Editing a nanobody against a Halomonas antitoxin

The target, a putative toxin-antitoxin system antitoxin component of the TIGR02293 family from Halomonas, possibly a single domain: MSHNTHDRILAVVNLAADVFEDREVAISWMNRPNAALEGHTPSALCDTELGERQVRQVLHALEWGGVV

The starting binder, a nanobody: QVQLVESGGGVVQTGDSLMLSCTVSGHTSGTLILGWFRQTPRKQREFVAAIRWRKNRTIYGNSVKGRFTVSRDNAKNMVYLRMNSLKPEDTAVYFCAVRELALDDGDVLLPFDYWGQGTQVTVSS

Modelled complex:
Amino acid sequence: MSHNTHDRILAVVNLAADVFEDREVAISWMNRPNAALEGHTPSALCDTELGERQVRQVLHALEWGGVV
Amino acid sequence: QVQLVESGGGVVQTGDSLMLSCTVSGHTSGTLILGWFRQTPRKQREFVAAIRWRKNRTIYGNSVKGRFTVSRDNAKNMVYLRMNSLKPEDTAVYFCAVRELALDDGDVLLPFDYWGQGTQVTVSS
């Protein structure tokens, strides 16, 4: 695992923990296959900058999607 | 059961400021998002602003960004909408609403499921 991938995962876990207000839920979510991510886990997508952006977009939609 | 009561609506002039209040009472478990919406007779309900109950995170509709500010006072169970530089287009019934963040059930978006009765804001030219 590269330093960049490790840093991306940590940043996204921190964001997910803020969204869910629960770090254990956030870690579980990061490692669970996700239909909005075509069945990939959020942690696996953090191998790339594009994948991290996709995960952040899912978290944004979970938090604010009902307002549009 | 959550109950929401808006207050502070009225008739004002173009360019005026007005502050709406929303009292939030009842069941408050989970992660809460408090939103302001508005409705005119001719258009669909429009999102205005939202705030996380326990985090400093907000989002605004494009038509009000820079003019409106949402805030909260957790100790008083209040959410506020400060409306500056009001325009006739801001005339509407304003609703306070709440939803919970999705419970851990596969990323299901939960709707705003508790709504206040609304308060009328009328902006004269």
């Amino acid at each position: 695992m590269s330093h960049n991938t490790h840093d991306r995962i940590l940043a996204v876990v921190n964001l997910a923990a803020d969204v869910f207000e629960d770090r254990e839920v956030a870690i579980s979510w990061m490692n669970r296959p996700n239909a909005a991510l075509e069945g990939h886990t959020p942690s696996a997508l953090c191998d790339t900058e594009l994948g991290e952006r996709q995960v952040r977009q899912v978290l944004h939609a979970l938090e604010w999607g009902g307002v549009v | 059961q959550v109950q929401l009561v808006e207050s502070g609506g009225g008739v004002v002039q173009t360019g005026d400021s007005l502050m709406l209040s929303c009292t939030v009472s009842g069941h408050t478990s989970g992660t809460l998002i408090l939103g302001w919406f508005r409705q005119t007779p001719r258009k669909q309900r429009e999102f205005v602003a939202a705030i996380r109950w326990r985090k400093n995170r907000t989002i605004y509709g494009n038509s009000v960004k820079g003019r409106f500010t949402v805030s909260r006072d957790n100790a008083k169970n209040m959410v506020y909408l400060r409306m500056n530089s009001l325009k006739p287009e801001d005339t509407a019934v304003y609703f306070c609403a709440v939803r919970e963040l999705a419970l851990d059930d596969g990323d299901v978006l939960l709707p705003f499921d508790y709504w206040g009765q609304g308060t009328q804001v009328t902006v004269s030219s």

The site centres on two mostly helical stretches of the target, Asp18 to Glu21 and Leu62 to Val67. They mix acidic residues (Asp18, Glu21, Glu63) with hydrophobic ones (Val19, Phe20, Trp64, Val67). All three binder loops, CDR1 to CDR3, make contact, as does the framework. Numbering is sequential along each chain and follows no antibody scheme. Every structure and outcome here is a model's prediction, with nothing measured in a laboratory.

Step 1 puts serine in place of Ile33 in CDR1 and isoleucine in place of Leu101 in CDR3. Computed binding goes up. Ser33 still lies against target Trp64 and adds a hydrogen bond to the Glu63 backbone, which isoleucine's side chain cannot make. Ile101 keeps target Phe20 but gives up Val19 and Glu63. The binder also shifts, bringing its Arg52 and Arg57 into salt bridges with target Asp18. Both edits enter the running best.

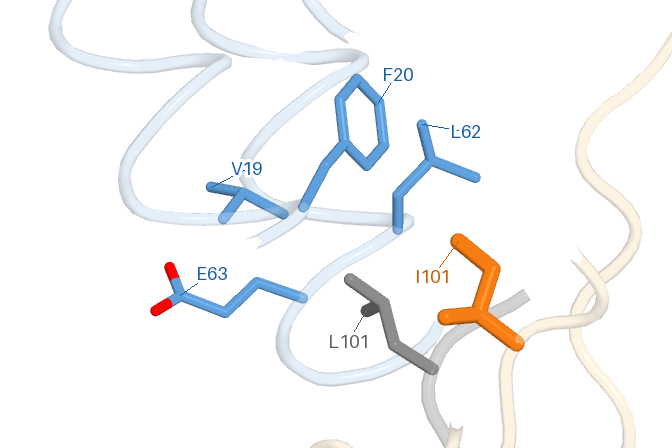
Isoleucine in place of Leu101 near target Val19, Phe20, Leu62 and Glu63, with the old side chain gray, the new orange and target residues blue. In every panel, a dashed line is a polar contact in that particular model; the text counts only contacts that most of the models share.

Step 2 tries lysine in place of Ser33 and isoleucine in place of Ala50 in CDR2. Computed binding goes down sharply, and the binder cannot be placed reliably. Both old residues are small and touch target Trp64, so crowding is a plausible cause. Neither edit is kept.

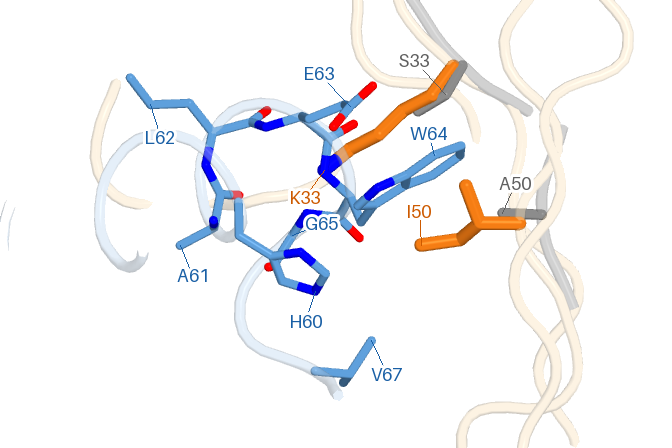
Lysine in place of Ser33 and isoleucine in place of Ala50, laid onto the earlier pose near target Glu63 and Trp64.

Step 3, histidine in place of Arg54 in CDR2 and aspartate in place of Gly106 in CDR3, is predicted to impair binding. His54 touches and hydrogen-bonds to target Glu21, but arginine's salt bridge is gone. Binder residue 106 keeps its backbone hydrogen bond to target Arg32, making the lost charge pair the likelier cause. The running best stands.

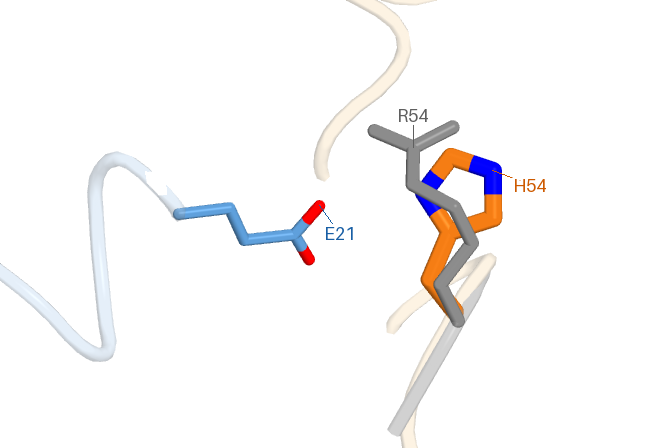
Histidine in place of Arg54 beside target Glu21.

Step 4 brings phenylalanine in place of Ser33 and glutamate in place of Gly106. It is predicted to destabilize the complex greatly and is dropped. No dependable arrangement emerges. An aromatic ring cannot replace serine's hydrogen bond to target Glu63 and may be too bulky there.

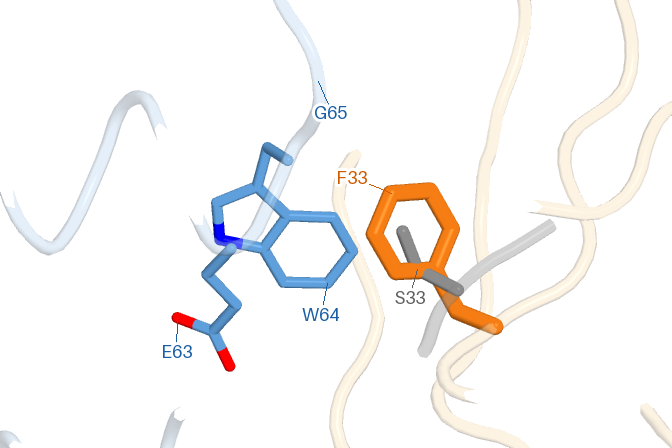
Phenylalanine in place of Ser33 near target Glu63, Trp64 and Gly65.

Step 5 puts proline in place of Val108 and phenylalanine in place of Leu109, both in CDR3, and is predicted to stabilize the complex. Neither old residue has a lasting contact. Pro108 now rests on target Ala36, Ala61 and Leu62, and Phe109 on target Ala61. Covering this nonpolar patch probably helps, and proline may also stiffen the loop. Both edits carry forward.

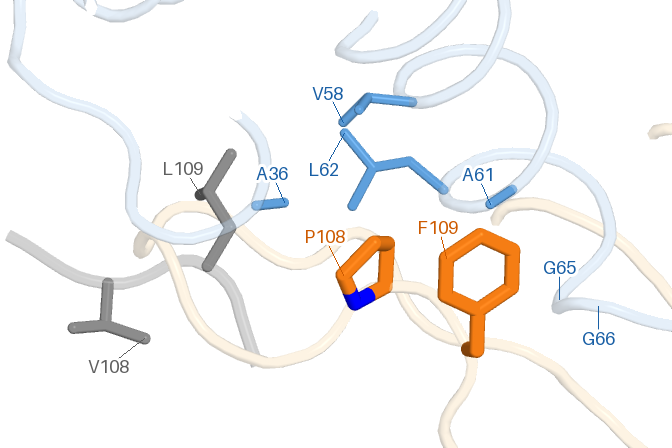
Proline in place of Val108 and phenylalanine in place of Leu109 near target Ala36, Ala61 and Leu62.

With valine in place of Arg99 in CDR3 and leucine in place of Phe109, computed binding goes down in step 6. Arg99 hydrogen-bonds to the target backbone at Ala61 and Leu62, whereas the short, nonpolar valine only touches target Gly65. Leu109 loses target Ala61 too. Either loss could matter, and both edits are discarded.

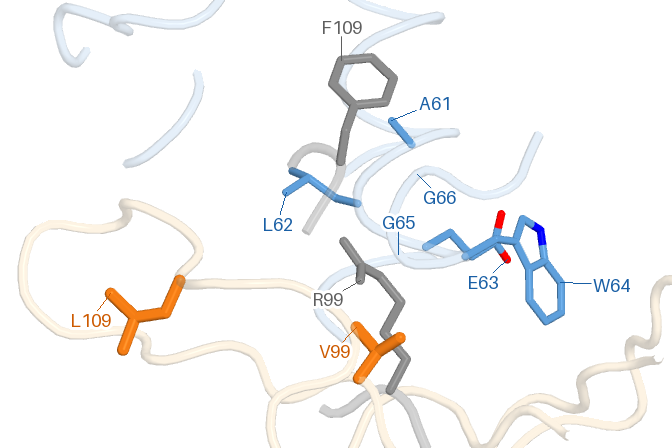
Valine in place of Arg99 and leucine in place of Phe109 along target Ala61 to Gly66.

Step 7, methionine in place of Arg52 in CDR2 and tyrosine in place of Leu110 in CDR3, is predicted to impair binding severely, leaving the binder's position uncertain. Leu110 only grazes target Gly65, but Arg52 forms salt bridges with target Asp18, Glu21 and Glu63. Neutral methionine presumably leaves that acidic cluster short of a partner. The running best is unchanged.

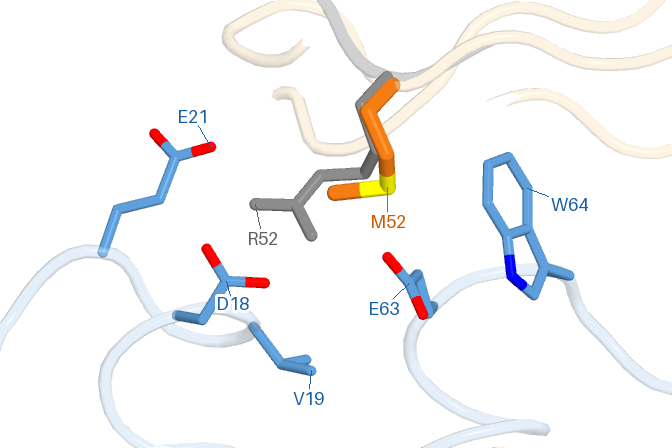
Methionine in place of Arg52, laid onto the earlier pose near target Asp18, Glu21 and Glu63.

Step 8 has phenylalanine in place of Leu32 in CDR1 and glutamine in place of Arg52. Computed binding goes far down, with no trustworthy placement. Glutamine can hydrogen-bond but cannot form salt bridges, and phenylalanine may fit poorly where leucine meets target Val19 and Glu63. Neither stays.

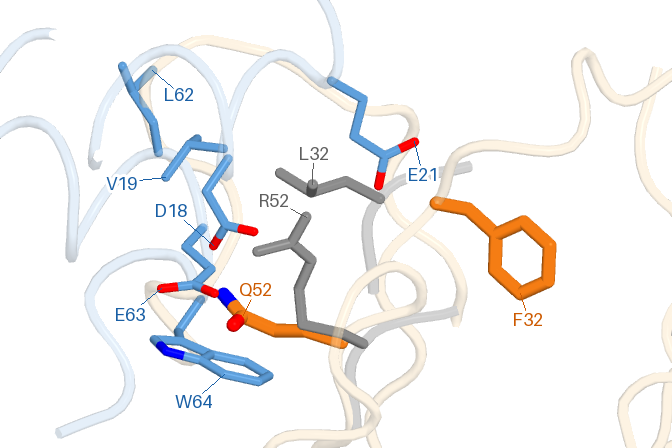
Glutamine in place of Arg52 and phenylalanine in place of Leu32, laid onto the earlier pose near target Asp18, Val19, Glu21 and Glu63.

Step 9 pairs lysine in place of Arg52 with phenylalanine in place of Arg99, and is predicted to destabilize the complex strongly. The interface is unresolved. Lysine keeps the charge but lacks arginine's broad, flat group of hydrogen-bond donors, while phenylalanine's ring has no donor for the target backbone. The pair is set aside.

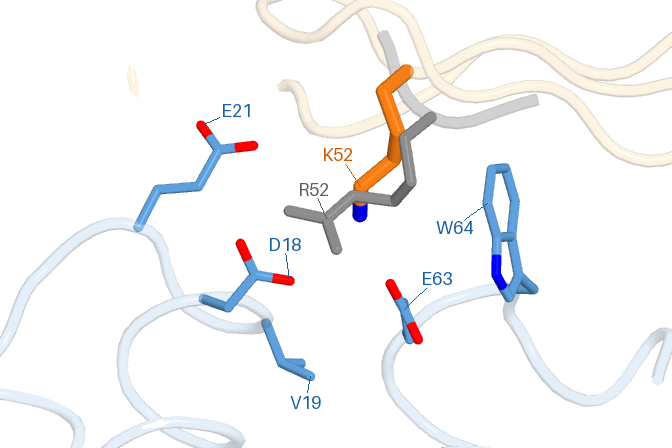
Lysine in place of Arg52 near target Asp18, Glu21 and Glu63.

In step 10, glycine in place of Ser33 and valine in place of Pro108 are predicted to impair binding. Gly33 loses serine's hold on target Glu63 and Trp64. Val108 meets target Phe20 and Trp29 instead of Ala36, Ala61 and Leu62. These contacts apparently do not make up for the losses, so serine and proline remain.

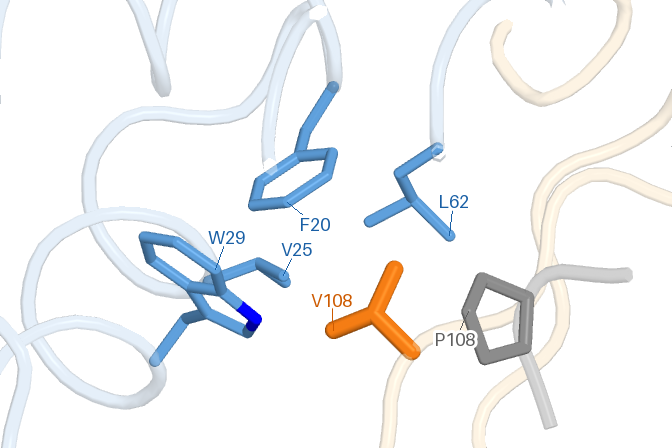
Valine in place of Pro108 near target Phe20, Val25, Trp29 and Leu62.

Step 11 combines lysine in place of Arg52 with glutamate in place of Ile101. Computed binding goes down steeply, and no reliable complex is found. Besides altering the partner of the acidic cluster, this puts a charge where isoleucine meets target Phe20, a likely mismatch. Both edits are dropped.

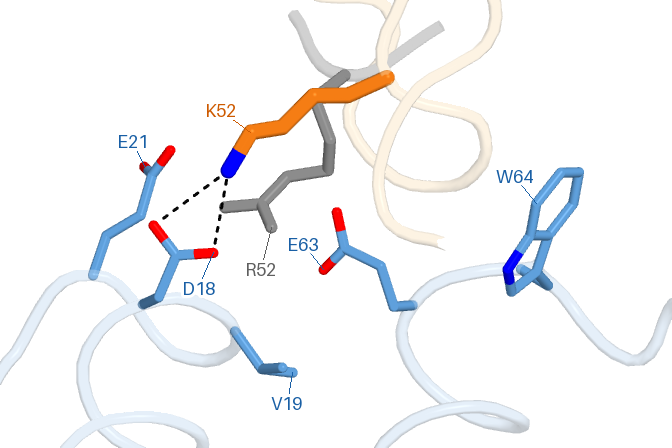
Lysine in place of Arg52 beside target Asp18, Val19, Glu21, Glu63 and Trp64.

Step 12, valine in place of Ile51 in CDR2 and lysine in place of Arg52, is predicted to impair binding greatly, again without a credible placement. Ile51 only brushes target Trp64, and valine is a mild change. Although lysine is not tested alone, this suggests that position 52 needs arginine's shape as well as its charge. The running best holds.

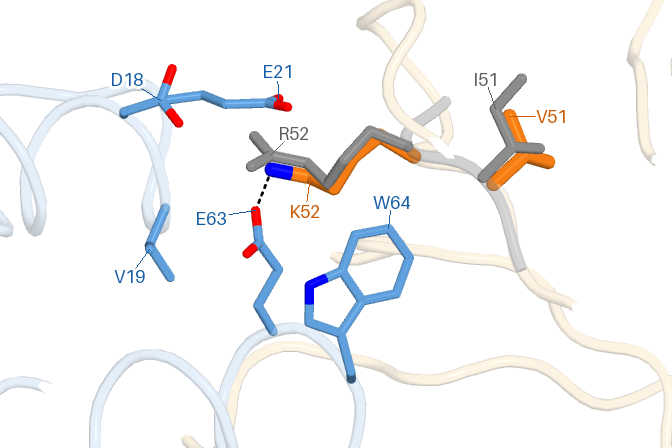
Lysine in place of Arg52 and valine in place of Ile51 near target Asp18, Glu21, Glu63 and Trp64.

Step 13 sets proline in place of Ser33 and lysine in place of Arg99, and is predicted to destabilize the complex severely. Pro33 touches target Glu63 and Trp64, and Lys99 touches target Gly65, but neither keeps its predecessor's hydrogen bonding to the target backbone. Binder Arg52 also loses its salt bridge to target Asp18. Contact alone seems a poor substitute, and neither edit is kept.

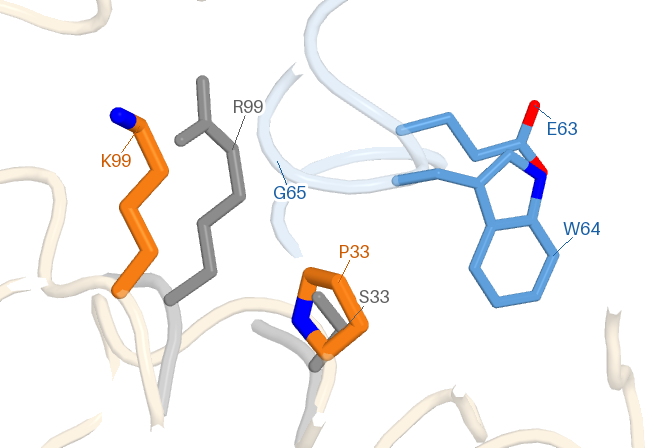
Lysine in place of Arg99 and proline in place of Ser33 near target Glu63, Trp64 and Gly65.

Step 14, methionine in place of Asp105 and glutamate in place of Phe109, both in CDR3, is predicted to improve binding. Asp105 hardly reaches target Pro33 and Asn34, whereas Met105 lies against target Leu62. Glu109 only skims target Ala61, Gly65 and Gly66. The new hydrophobic contact may outweigh the loss of phenylalanine's, though the edits cannot be separated. Both join the running best.

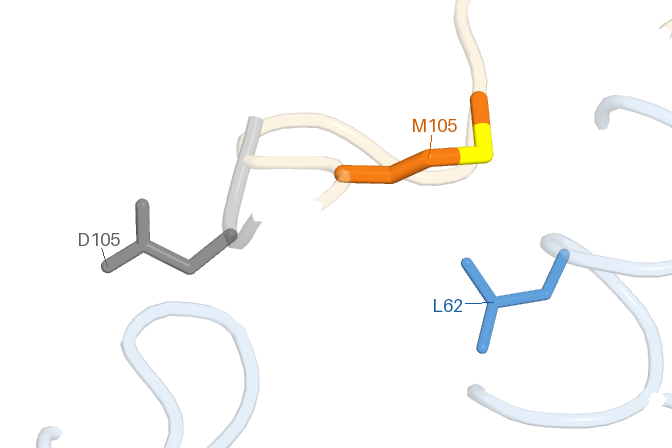
Methionine in place of Asp105 beside target Leu62.

Step 15 uses proline in place of Thr31 in CDR1 and serine in place of Thr58 in CDR2. Computed binding goes down sharply. Pro31 loses threonine's contact with target Phe20 and Glu21, while binder residue 58 stays at the fringe of target Trp64. Elsewhere, binder Arg57 leaves target Trp64, and Met105 leaves target Leu62. Both edits are discarded.

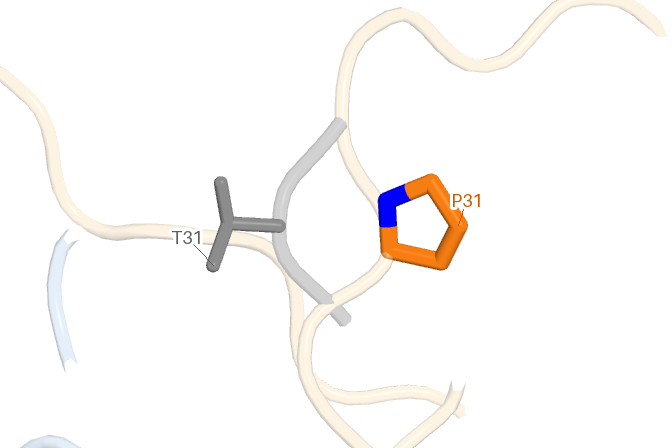
Proline in place of Thr31, with no target residue close enough to draw.

In step 16, proline in place of Thr31 and isoleucine in place of Leu34 in CDR1 are predicted to destabilize the complex greatly. Binder residue 34 has no lasting contact either way, and the losses repeat those of step 15. That points to the shared proline, which may distort the loop. The running best stands.

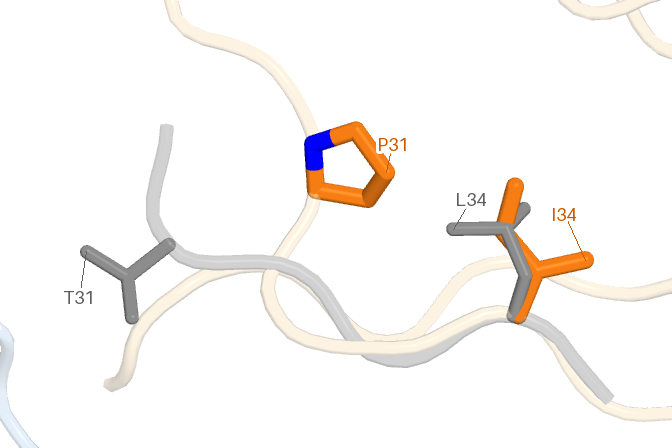
Proline in place of Thr31 and isoleucine in place of Leu34, with no target residue close enough to draw.

Step 17 puts tyrosine in place of Ala102 and isoleucine in place of Glu109 in CDR3, and computed binding goes down. The old residues make only faint contact and the new ones none that persists, so local contacts explain little. The binder shifts: Pro108 gains target Phe20, Val25 and Trp29, while Met105 loses target Leu62. Neither edit is kept.

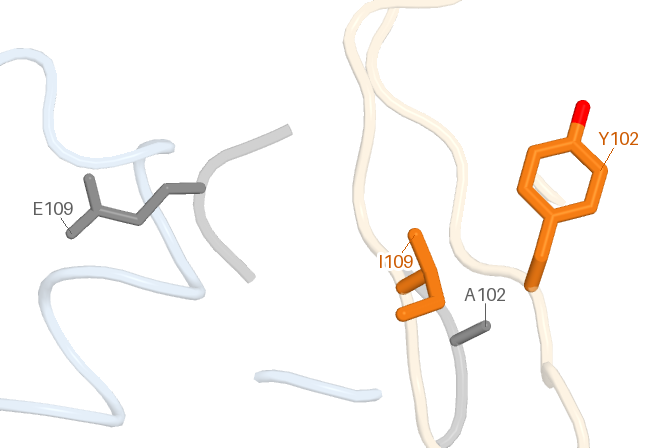
Isoleucine in place of Glu109 and tyrosine in place of Ala102, with no target residue close enough to draw.

The overall best comes from step 14 and carries Ser33, Ile101, Met105, Pro108 and Glu109. Its interface is modelled with confidence, and its computed binding is far above that of the start.

Its sequence: QVQLVESGGGVVQTGDSLMLSCTVSGHTSGTLSLGWFRQTPRKQREFVAAIRWRKNRTIYGNSVKGRFTVSRDNAKNMVYLRMNSLKPEDTAVYFCAVREIALDMGDPELPFDYWGQGTQVTVSS

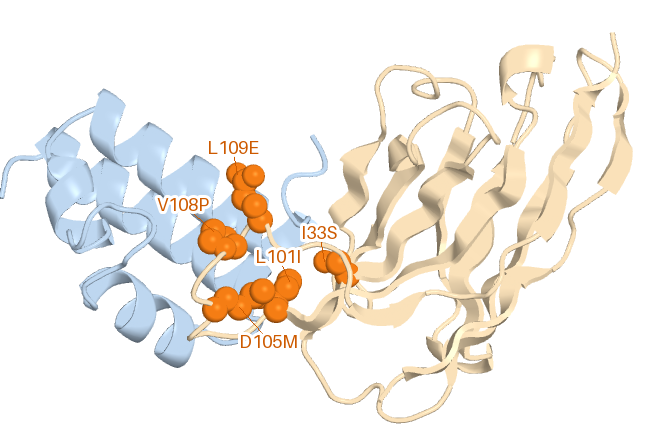
The whole final complex, with the target pale blue, the binder pale orange and side chains that differ from the start as orange spheres.

Against this target, the predictions favor a positively charged CDR2 facing target Asp18, Glu21 and Glu63, with binder Arg52 at its centre and Arg54, Lys55 and Arg57 retained. They also favor side chains that hydrogen-bond to the target backbone from Ala61 to Glu63: a small serine at binder position 33 and a long arginine at 99. Around these, they favor nonpolar residues at binder positions 101, 105 and 108 to cover target Phe20, Ala36, Ala61 and Leu62, while position 109 need not be hydrophobic. Because the edits come in pairs, each preference is an inference. The predictions argue against replacing Arg52 or Arg99, even with lysine, against bulk at binder positions 33 and 50 beside target Trp64, and against an acid at 101 or proline at 31.